# Side-chain swaps in a nanobody against an Hpt domain-containing protein

The starting design is a 119-residue nanobody (VHH) that sits against helices of its target, an Hpt domain-containing protein from a Flavobacteriales bacterium. All structures and effects on binding described here are computed, not measured.

Target sequence: MQHHHTQLEQLRTLCNGDVERMKRYITMFLQGTPQVLEQMRADQVAGQLESLARNAHGLKPQAAYMGATVLNEQLQRLEQLGREGDLQGSVSALDECVRTHAAVMDELKALLDQL

Starting binder: QVQLVESGGGMVQPGGSLRLSCAASGFTFSKYHMSWVRRAPGKGPEWVSYISPDGGEKLYADSVKGRFTISRDNAKNTLYLQMNSLKPEDTALYYCARESFFRFGEDYWGQGTQVTVSS

Predicted complex (target, then binder):
């Protein structure tokens, strides 16, 4: 069994069961989160760890609504490392976020096509 | 600071067409997800259409699919809604809305432009 990286019950609750709203929010996640991760990598490379932490913080609600619990926990860890100024630790933590995010993206694309 | 100014509303007969515009200022328009929302007399807000920042993805409420087309011109900071085959039930105040990416929901609305579809 492959692990499921998403669970849409919280999104369904946010949307009061409205499938059109769910599709809109999934589409916003798919269209917007890659740019945030690219900015987070750029900030890390430049040593801008406060900006890295702010972006990690901002993505947590989106991960939570998509039921992406692993991604949410990884973002929490990355935010913490950024606030602590741990540049070296943030490299592997961001790499984990990028890998988990890719799996979340694949699942959401498939789910969007079935809704 | 943030301003959304809708225009292009008016009175039309059933089956007619209108094109709404929304001039955006005070923010980097090309980075924001945008929607049209309408409010019919005595009713709450109804989402109509959405467009992604680069214009590549568009969504429509079932009630307007095939009749309405959302578009944007990021060079002109302008959002559009082409409305064809208008029906009396499309009568509403139409708002341009900026979507909040980090906290789902619309965080800024314009003043709205009135569309009235009547014989």
């Amino acid at each position: 069994m492959q692990h499921h990286h998403t669970q849409l019950e919280q999104l369904r609750t946010l949307c009061n069961g409205d499938v059109e709203r769910m599709k809109r929010y999934i589409t916003m996640f798919l269209q917007g989160t890659p740019q945030v991760l690219e900015q987070m990598r750029a900030d890390q490379v430049a040593g801008q760890l406060e900006s890295l932490a702010r972006n990690a913080h901002g993505l947590k609600p989106q991960a939570a609504y998509m039921g992406a619990t692993v991604l949410n926990e990884q973002l929490q860890r990355l935010e913490q490392l950024g606030r602590e100024g741990d540049l070296q630790g943030s490299v592997s933590a961001l790499d984990e976020c990028v890998r988990t995010h890719a799996a979340v993206m694949d699942e959401l694309k498939a789910l969007l096509d079935q809704l | 600071q943030v301003q959304l100014v809708e225009s292009g509303g008016g009175m039309v007969q059933p089956g007619g067409s209108l094109r709404l515009s929304c001039a955006a200022s005070g923010f980097t328009f090309s980075k924001y997800h945008m929607s049209w929302v309408r409010r019919a007399p005595g009713k709450g807000p109804e989402w109509v259409s959405y467009i992604s920042p680069d214009g590549g993805e568009k969504l429509y409420a079932d009630s307007v699919k095939g009749r309405f087309t959302i578009s944007r011109d990021n060079a002109k900071n302008t959002l559009y809604l082409q409305m064809n085959s208008l029906k009396p039930e499309d009568t509403a105040l139409y708002y341009c809305a900026r979507e909040s990416f980090f906290r789902f929901g619309e965080d800024y609305w314009g003043q709205g432009t009135q569309v009235t579809v009547s014989s």

Numbering runs sequentially along each chain and follows no antibody scheme. The binder's CDR3 loop lays F101, F102 and F104 across a largely nonpolar surface, while its E99 and E106 form salt bridges with target R24. CDR1 touches target M28, CDR2 covers target R24, T27, M28 and Q31, and the framework reaches target E20 and R24. Each design is made from and compared with the current lead, initially this starting binder.

1. Binder L59, in CDR2, rests against target R24 and T27. Is L59→E predicted to improve on the current lead? No, it is a large step backward. The variant cannot be placed reliably on the target. Although glutamate could in principle pair with arginine, leucine's nonpolar contact with the arginine's stem and the threonine is probably worth more.

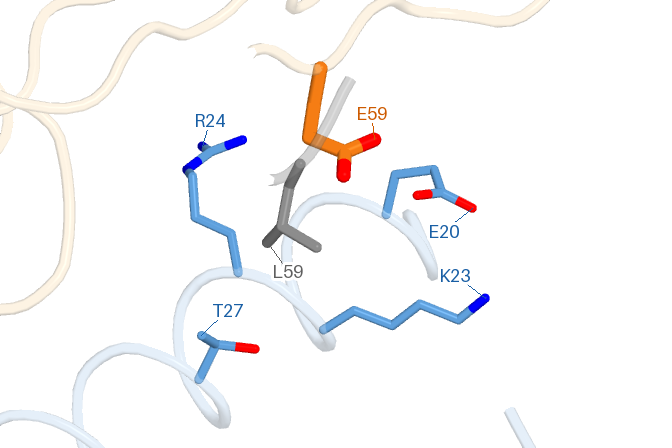
Binder L59→E near target E20, K23, R24 and T27, with the old side chain gray, the new one orange and target residues blue. The close-ups each come from a single predicted structure, whose polar contacts are dashed; some don't hold up in repeat predictions, and the text doesn't count them.

2. Binder F102, in CDR3, lies on target V36 and G58. How does F102→L compare with the current lead? It is predicted to underperform badly. No dependable binding arrangement emerges. A flat ring can cover the helix surface that a glycine leaves open, and the shorter, branched leucine may do this poorly.

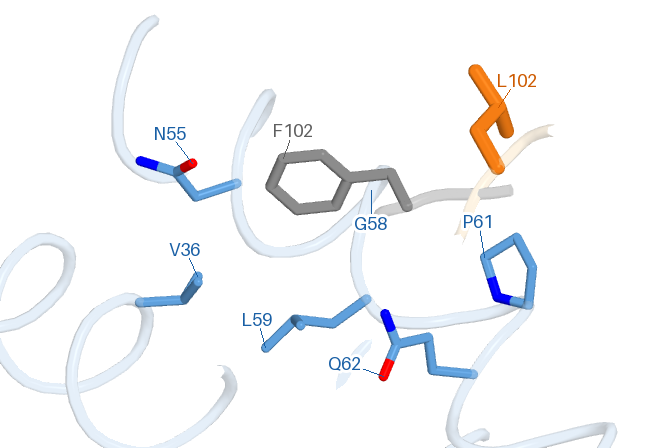
Binder F102→L, overlaid on the earlier pose, near target V36, G58 and L59.

3. Binder H33, in CDR1, touches target M28, while binder F104, in CDR3, nestles among target L14, Y25, M28, Q62, Y65 and M66. Is a design with H33→T and F104→I predicted to bind worse than the current lead? Yes, far worse. Its position on the target is uncertain. Both swaps replace rings with smaller side chains, possibly leaving gaps, but their effects cannot be separated.

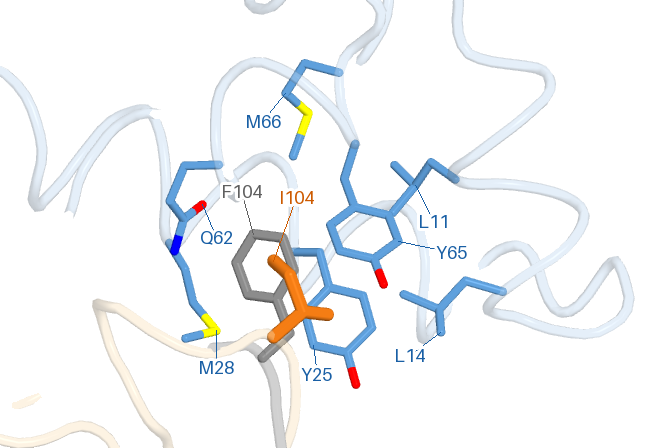
Binder F104→I among target L14, Y25, M28, Y65 and M66.

4. Suppose binder H33, the CDR1 contact with target M28, undergoes H33→Y alone. Would this design be expected to beat the current lead? No, it would probably fall far short. Its contacts cannot be read with confidence, but the larger tyrosine may not fit the space that histidine occupies.

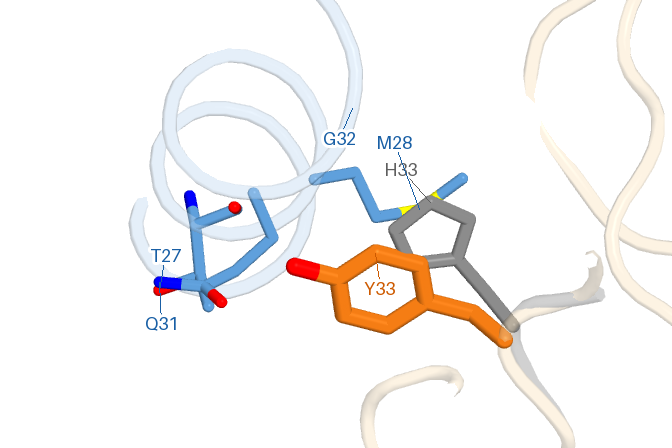
Binder H33→Y, overlaid on the earlier pose, near target T27, M28, Q31 and G32.

5. Binder Y50, in CDR2, covers target R24, T27 and M28. Binder F101, in CDR3, meets target G32, T33, V36, L59 and Q62, with a backbone hydrogen bond to that glutamine. Are Y50→L and F101→S together a predicted improvement? No, they are a major setback. The complex has no trustworthy model. Lost aromatic packing is a plausible cause, though either swap could be responsible.

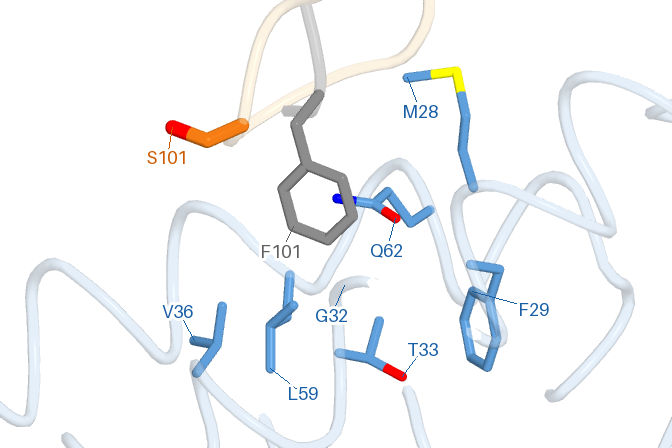
Binder F101→S beside target G32, T33, V36, L59 and Q62.

6. Binder F104 fills the pocket lined by target L14, Y25, M28, Q62, Y65 and M66. What does F104→P alone do to predicted binding? It leaves the design far behind the current lead. No convincing fit is found. Proline probably cannot reach as deep as phenylalanine, and its constrained backbone may also distort CDR3.

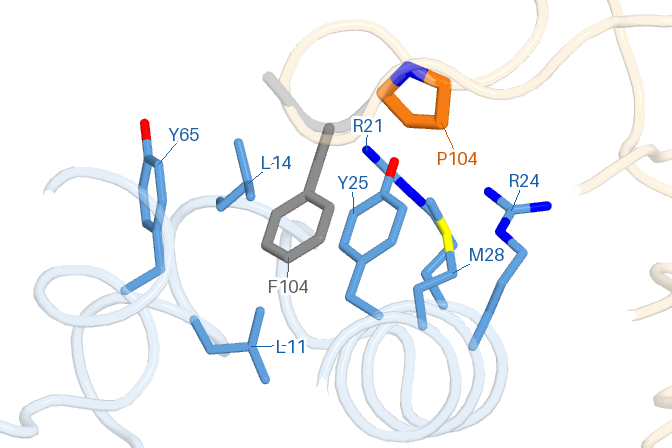
Binder F104→P, overlaid on the earlier pose, near target L14, Y25, M28 and Y65.

7. Binder E57, in CDR2, leans on target Q31, and binder F104 occupies the pocket by target Y25 and Y65. Is E57→S with F104→P computed to be worse than the current lead? Yes, by a wide margin. Placement is again unreliable. The proline is damaging enough alone to account for this, so little can be concluded about the serine.

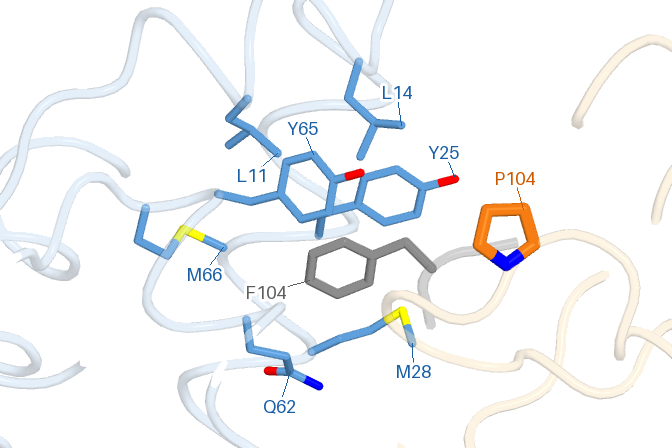
Binder F104→P among target L14, Y25, M28, Q62, Y65 and M66.

8. In CDR2, binder Y50 spans target R24, T27 and M28, and binder E57 meets target Q31. If built, would a design with Y50→T and E57→D beat the current lead? Probably not, as it is predicted to be much weaker. Where it sits is unclear. Shortening both side chains may pull them out of reach of the helix, though neither is tested alone.

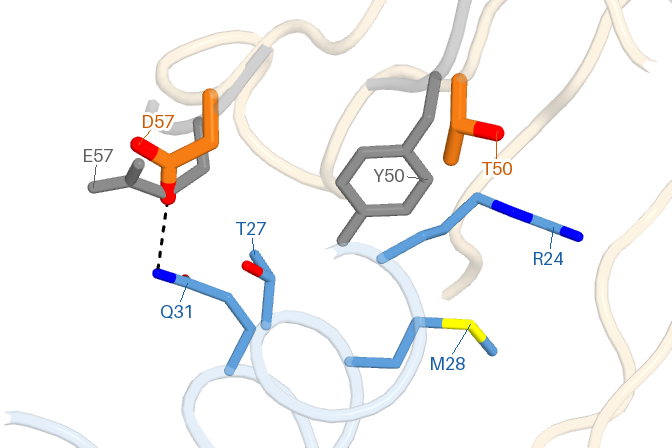
Binder Y50→T and E57→D facing target R24, T27, M28 and Q31.

9. Binder G105, in CDR3, only grazes target Y25. Is G105→F predicted to be an advance on the current lead? No, it is a steep decline. No well-defined complex results. The ring may lack room, or the loop may need a backbone shape that glycine adopts more easily.

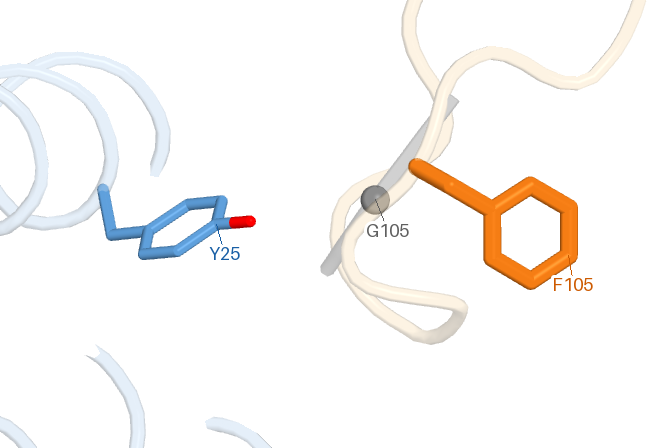
Binder G105→F next to target Y25.

10. Binder Y50 lies across target R24, T27 and M28, while binder S100, in CDR3, just brushes target M28. How do Y50→L and S100→L fare against the current lead? They are expected to do far worse. The new contacts are uncertain. Every design lacking this tyrosine fares badly, which suggests that it matters, but each also carries a second swap.

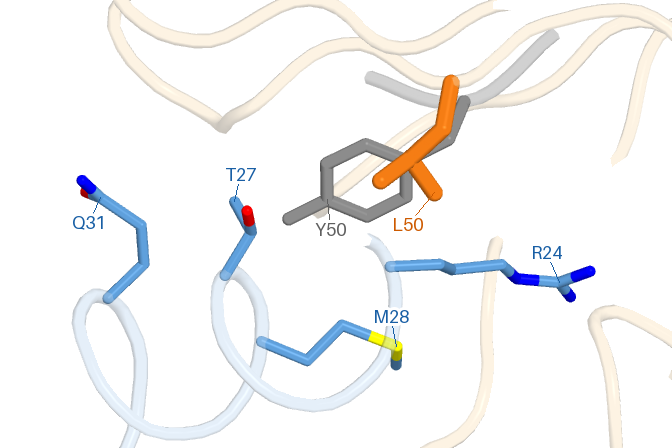
Binder Y50→L beside target R24, T27, M28 and Q31.

11. Binder S100 has only glancing contact with target M28. Is S100→N predicted to bind worse than the current lead? No, it is far better, and this design becomes the lead. Asparagine makes equally faint contact with target M28, so the contacts do not explain the gain. One possibility is that it steadies CDR3 in a shape that presents the neighboring rings well.

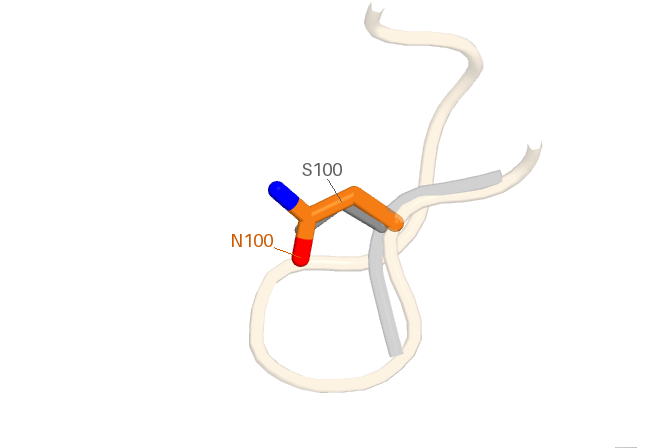
Binder S100→N, with no target residue close enough to be drawn.

12. With N100 carried forward, binder F102 still rests on target V36 and G58. Would F102→Y be expected to beat the current lead? Most likely, yes, and the swap is kept. Tyrosine stays on target G58 but gives up V36, so added packing is not the explanation. Given leucine's poor showing, the site appears to favor an aromatic ring, and the hydroxyl may suit a partly exposed edge.

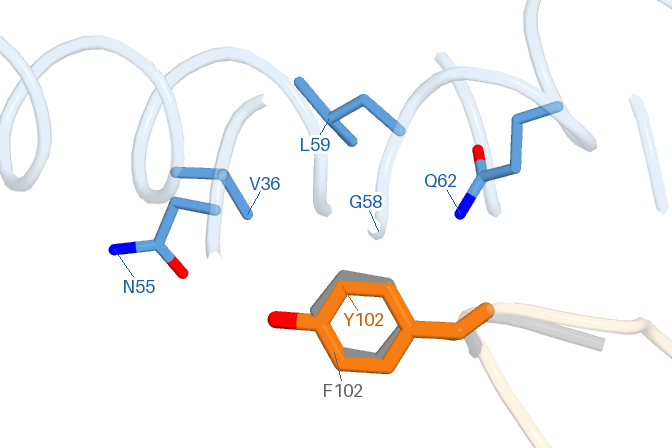
Binder F102→Y near target V36, N55, G58, L59 and Q62.

13. Binder N100 scarcely reaches target M28. Is N100→R a predicted improvement on the current lead? No, it is a step backward, and asparagine stays. Arginine also only skims target M28. Elsewhere, binder Y102 gains contact with target V36 and L59, while packing is lost between binder E99 and target R24 and between binder F101 and target M28. These shifts suggest that position 100 acts through the seating of the loop.

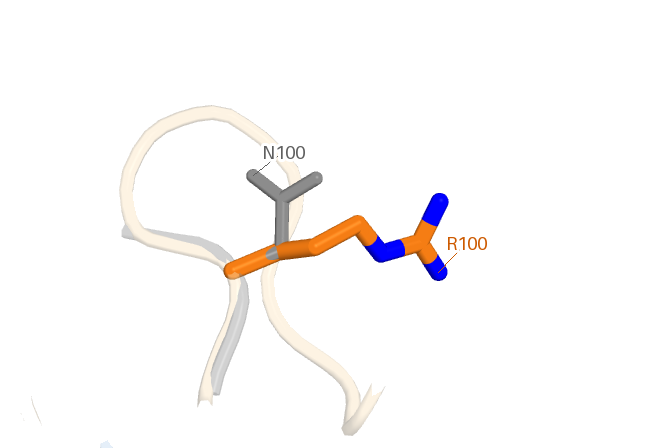
Binder N100→R, with no target residue near enough to show.

14. Binder K58, in CDR2, has no consistent contact with the target. How does K58→T affect predicted binding? The design roughly matches the current lead, and the swap is not carried forward. Threonine finds no lasting partner either, which probably explains why losing the charge and length matters so little.

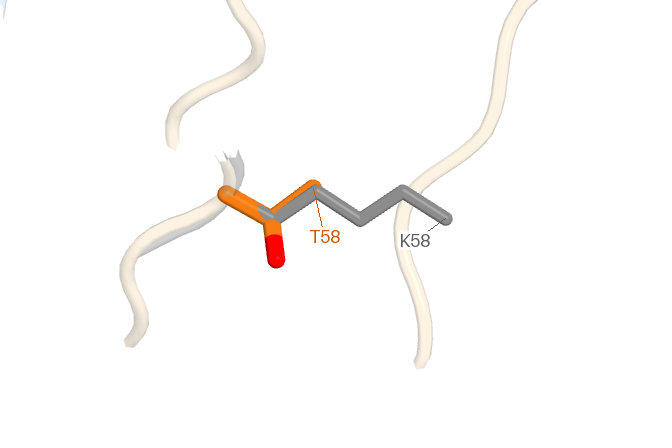
Binder K58→T, with no target residue within drawing range.

15. In the lead carrying N100 and Y102, binder F104 still contacts target L14, Y25, M28, Q62, Y65 and M66. Is F104→P predicted to weaken binding in this setting? Yes, it is worse than the current lead. Proline keeps only target Y25 and Y65. Target R24 also loses its packing with binder E99 and its salt bridge with binder E106. An underfilled pocket is the likely cause, although the drop is milder than in the starting binder.

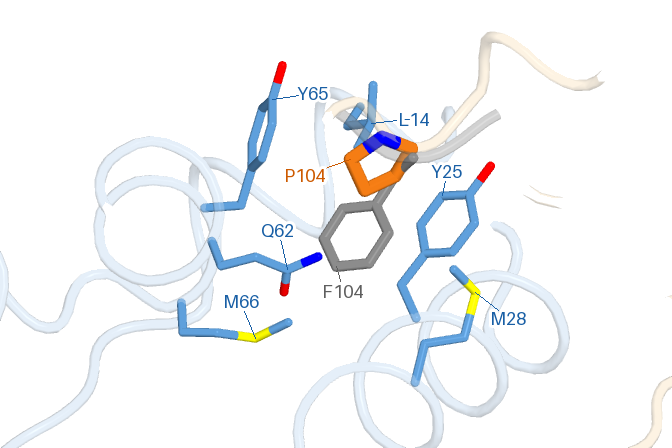
Binder F104→P surrounded by target L14, Y25, M28, Q62, Y65 and M66.

16. Binder F101 now touches target M28 as well as G32, T33, V36, L59 and Q62, and binder F104 fills the adjoining pocket. Would F101→P with F104→P beat the current lead? Probably not, since it is computed to fall far short. Unlike the single proline variant of this lead, it cannot be positioned with confidence. That difference suggests that binder F101 contributes through its ring, its backbone geometry or both.

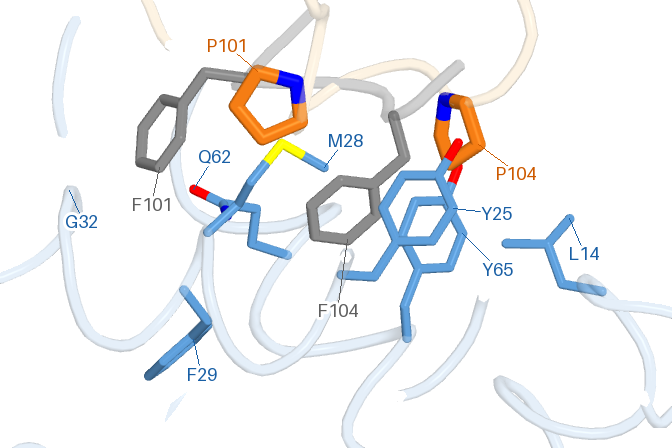
Binder F101→P and F104→P near target Y25, M28, G32, Q62 and Y65.

17. Binder L59 remains against target R24 and T27. Is L59→W predicted to improve on the current lead? No, it loses a great deal of ground. The modelled interface is too uncertain to interpret. Tryptophan may be too bulky, and since glutamate also does badly, the site seems to prefer a medium-sized nonpolar side chain.

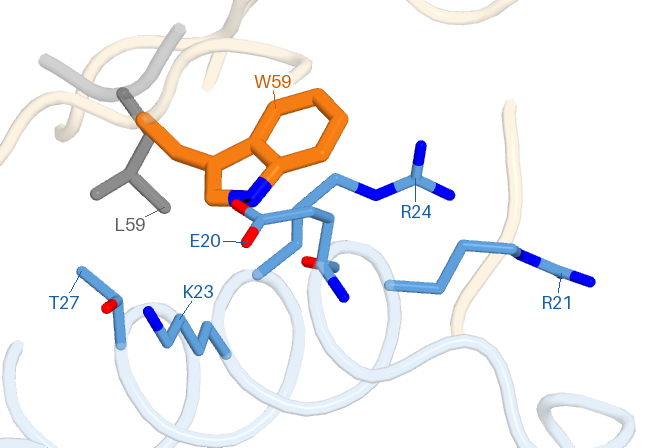
Binder L59→W near target E20, K23, R24 and T27.

18. Binder S52, in CDR2, sits against target Q31. How does S52→Q compare with the current lead? It is predicted to underperform severely. Glutamine still touches target Q31, but the backbone hydrogen bond between binder D62 and target E20 disappears. The longer side chain may nudge the nanobody out of position, disturbing a framework contact some distance away.

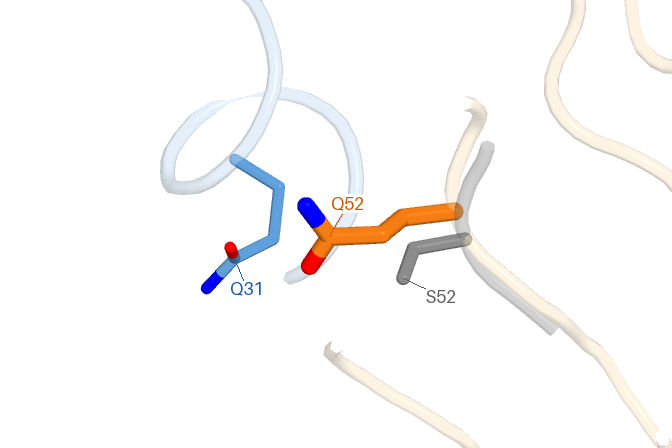
Binder S52→Q beside target Q31.

19. In the current lead, binder E57 in CDR2 touches target T27, and binder E106 in CDR3 forms a salt bridge with target R24. Is a design with E57→V and E106→F predicted to bind worse? No, it is better, and both swaps are kept. Valine settles against target Q31, while phenylalanine makes only marginal contact with target R24. Valine's packing or a lower cost of burying charge may outweigh the lost salt bridge, but neither swap can be credited alone.

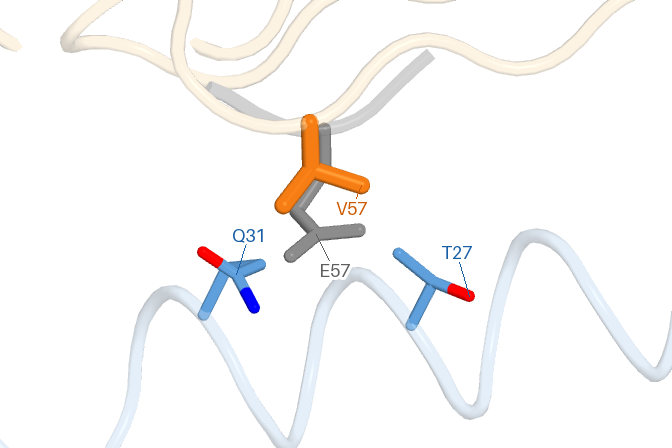
Binder E57→V beside target T27 and Q31.

The best design overall is design 19, which carries E57→V, S100→N, F102→Y and E106→F. It is predicted to bind far better than the starting binder, and its interface is modelled with confidence.

Final binder: QVQLVESGGGMVQPGGSLRLSCAASGFTFSKYHMSWVRRAPGKGPEWVSYISPDGGVKLYADSVKGRFTISRDNAKNTLYLQMNSLKPEDTALYYCARENFYRFGFDYWGQGTQVTVSS

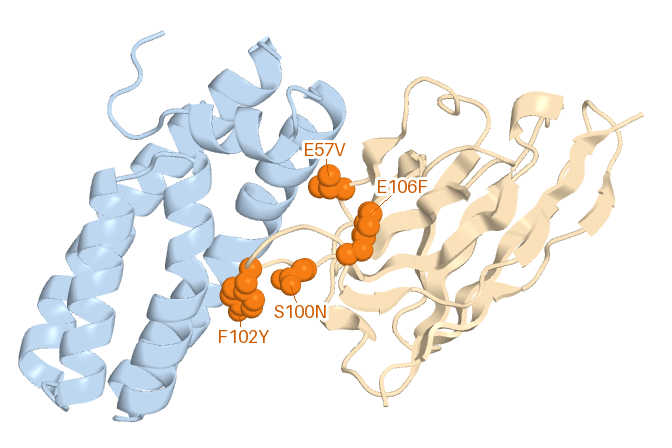
The whole final complex, with the target pale blue, the binder pale orange and side chains that differ from the start as orange spheres.

Against this target, the predictions favor an aromatic CDR3. Binder F104 fills the pocket around target Y25, M28, Y65 and M66, and binder F101 lies between target G32, V36 and Q62. Over target G58, binder position 102 does best with tyrosine. The loop also favors asparagine at 100, despite its minimal contact, and glycine at 105, which in the final design makes a backbone hydrogen bond to target Y25.

Along the helix from target E20 to Q31, the favored binder has histidine at 33, tyrosine at 50, a small residue at 52 and a medium-sized nonpolar one at 59. Binder W47, D62 and E99 hold target E20 and R24, though they are never varied. The salt bridge from binder E99 remains, while the glutamates at 57 and 106 are better replaced, as a pair, by valine and phenylalanine. The predictions argue against shrinking the binder's CDR3 rings or exchanging them for proline, adding bulk at 33, 52, 59 or 105, and placing glutamate at 59 or arginine at 100.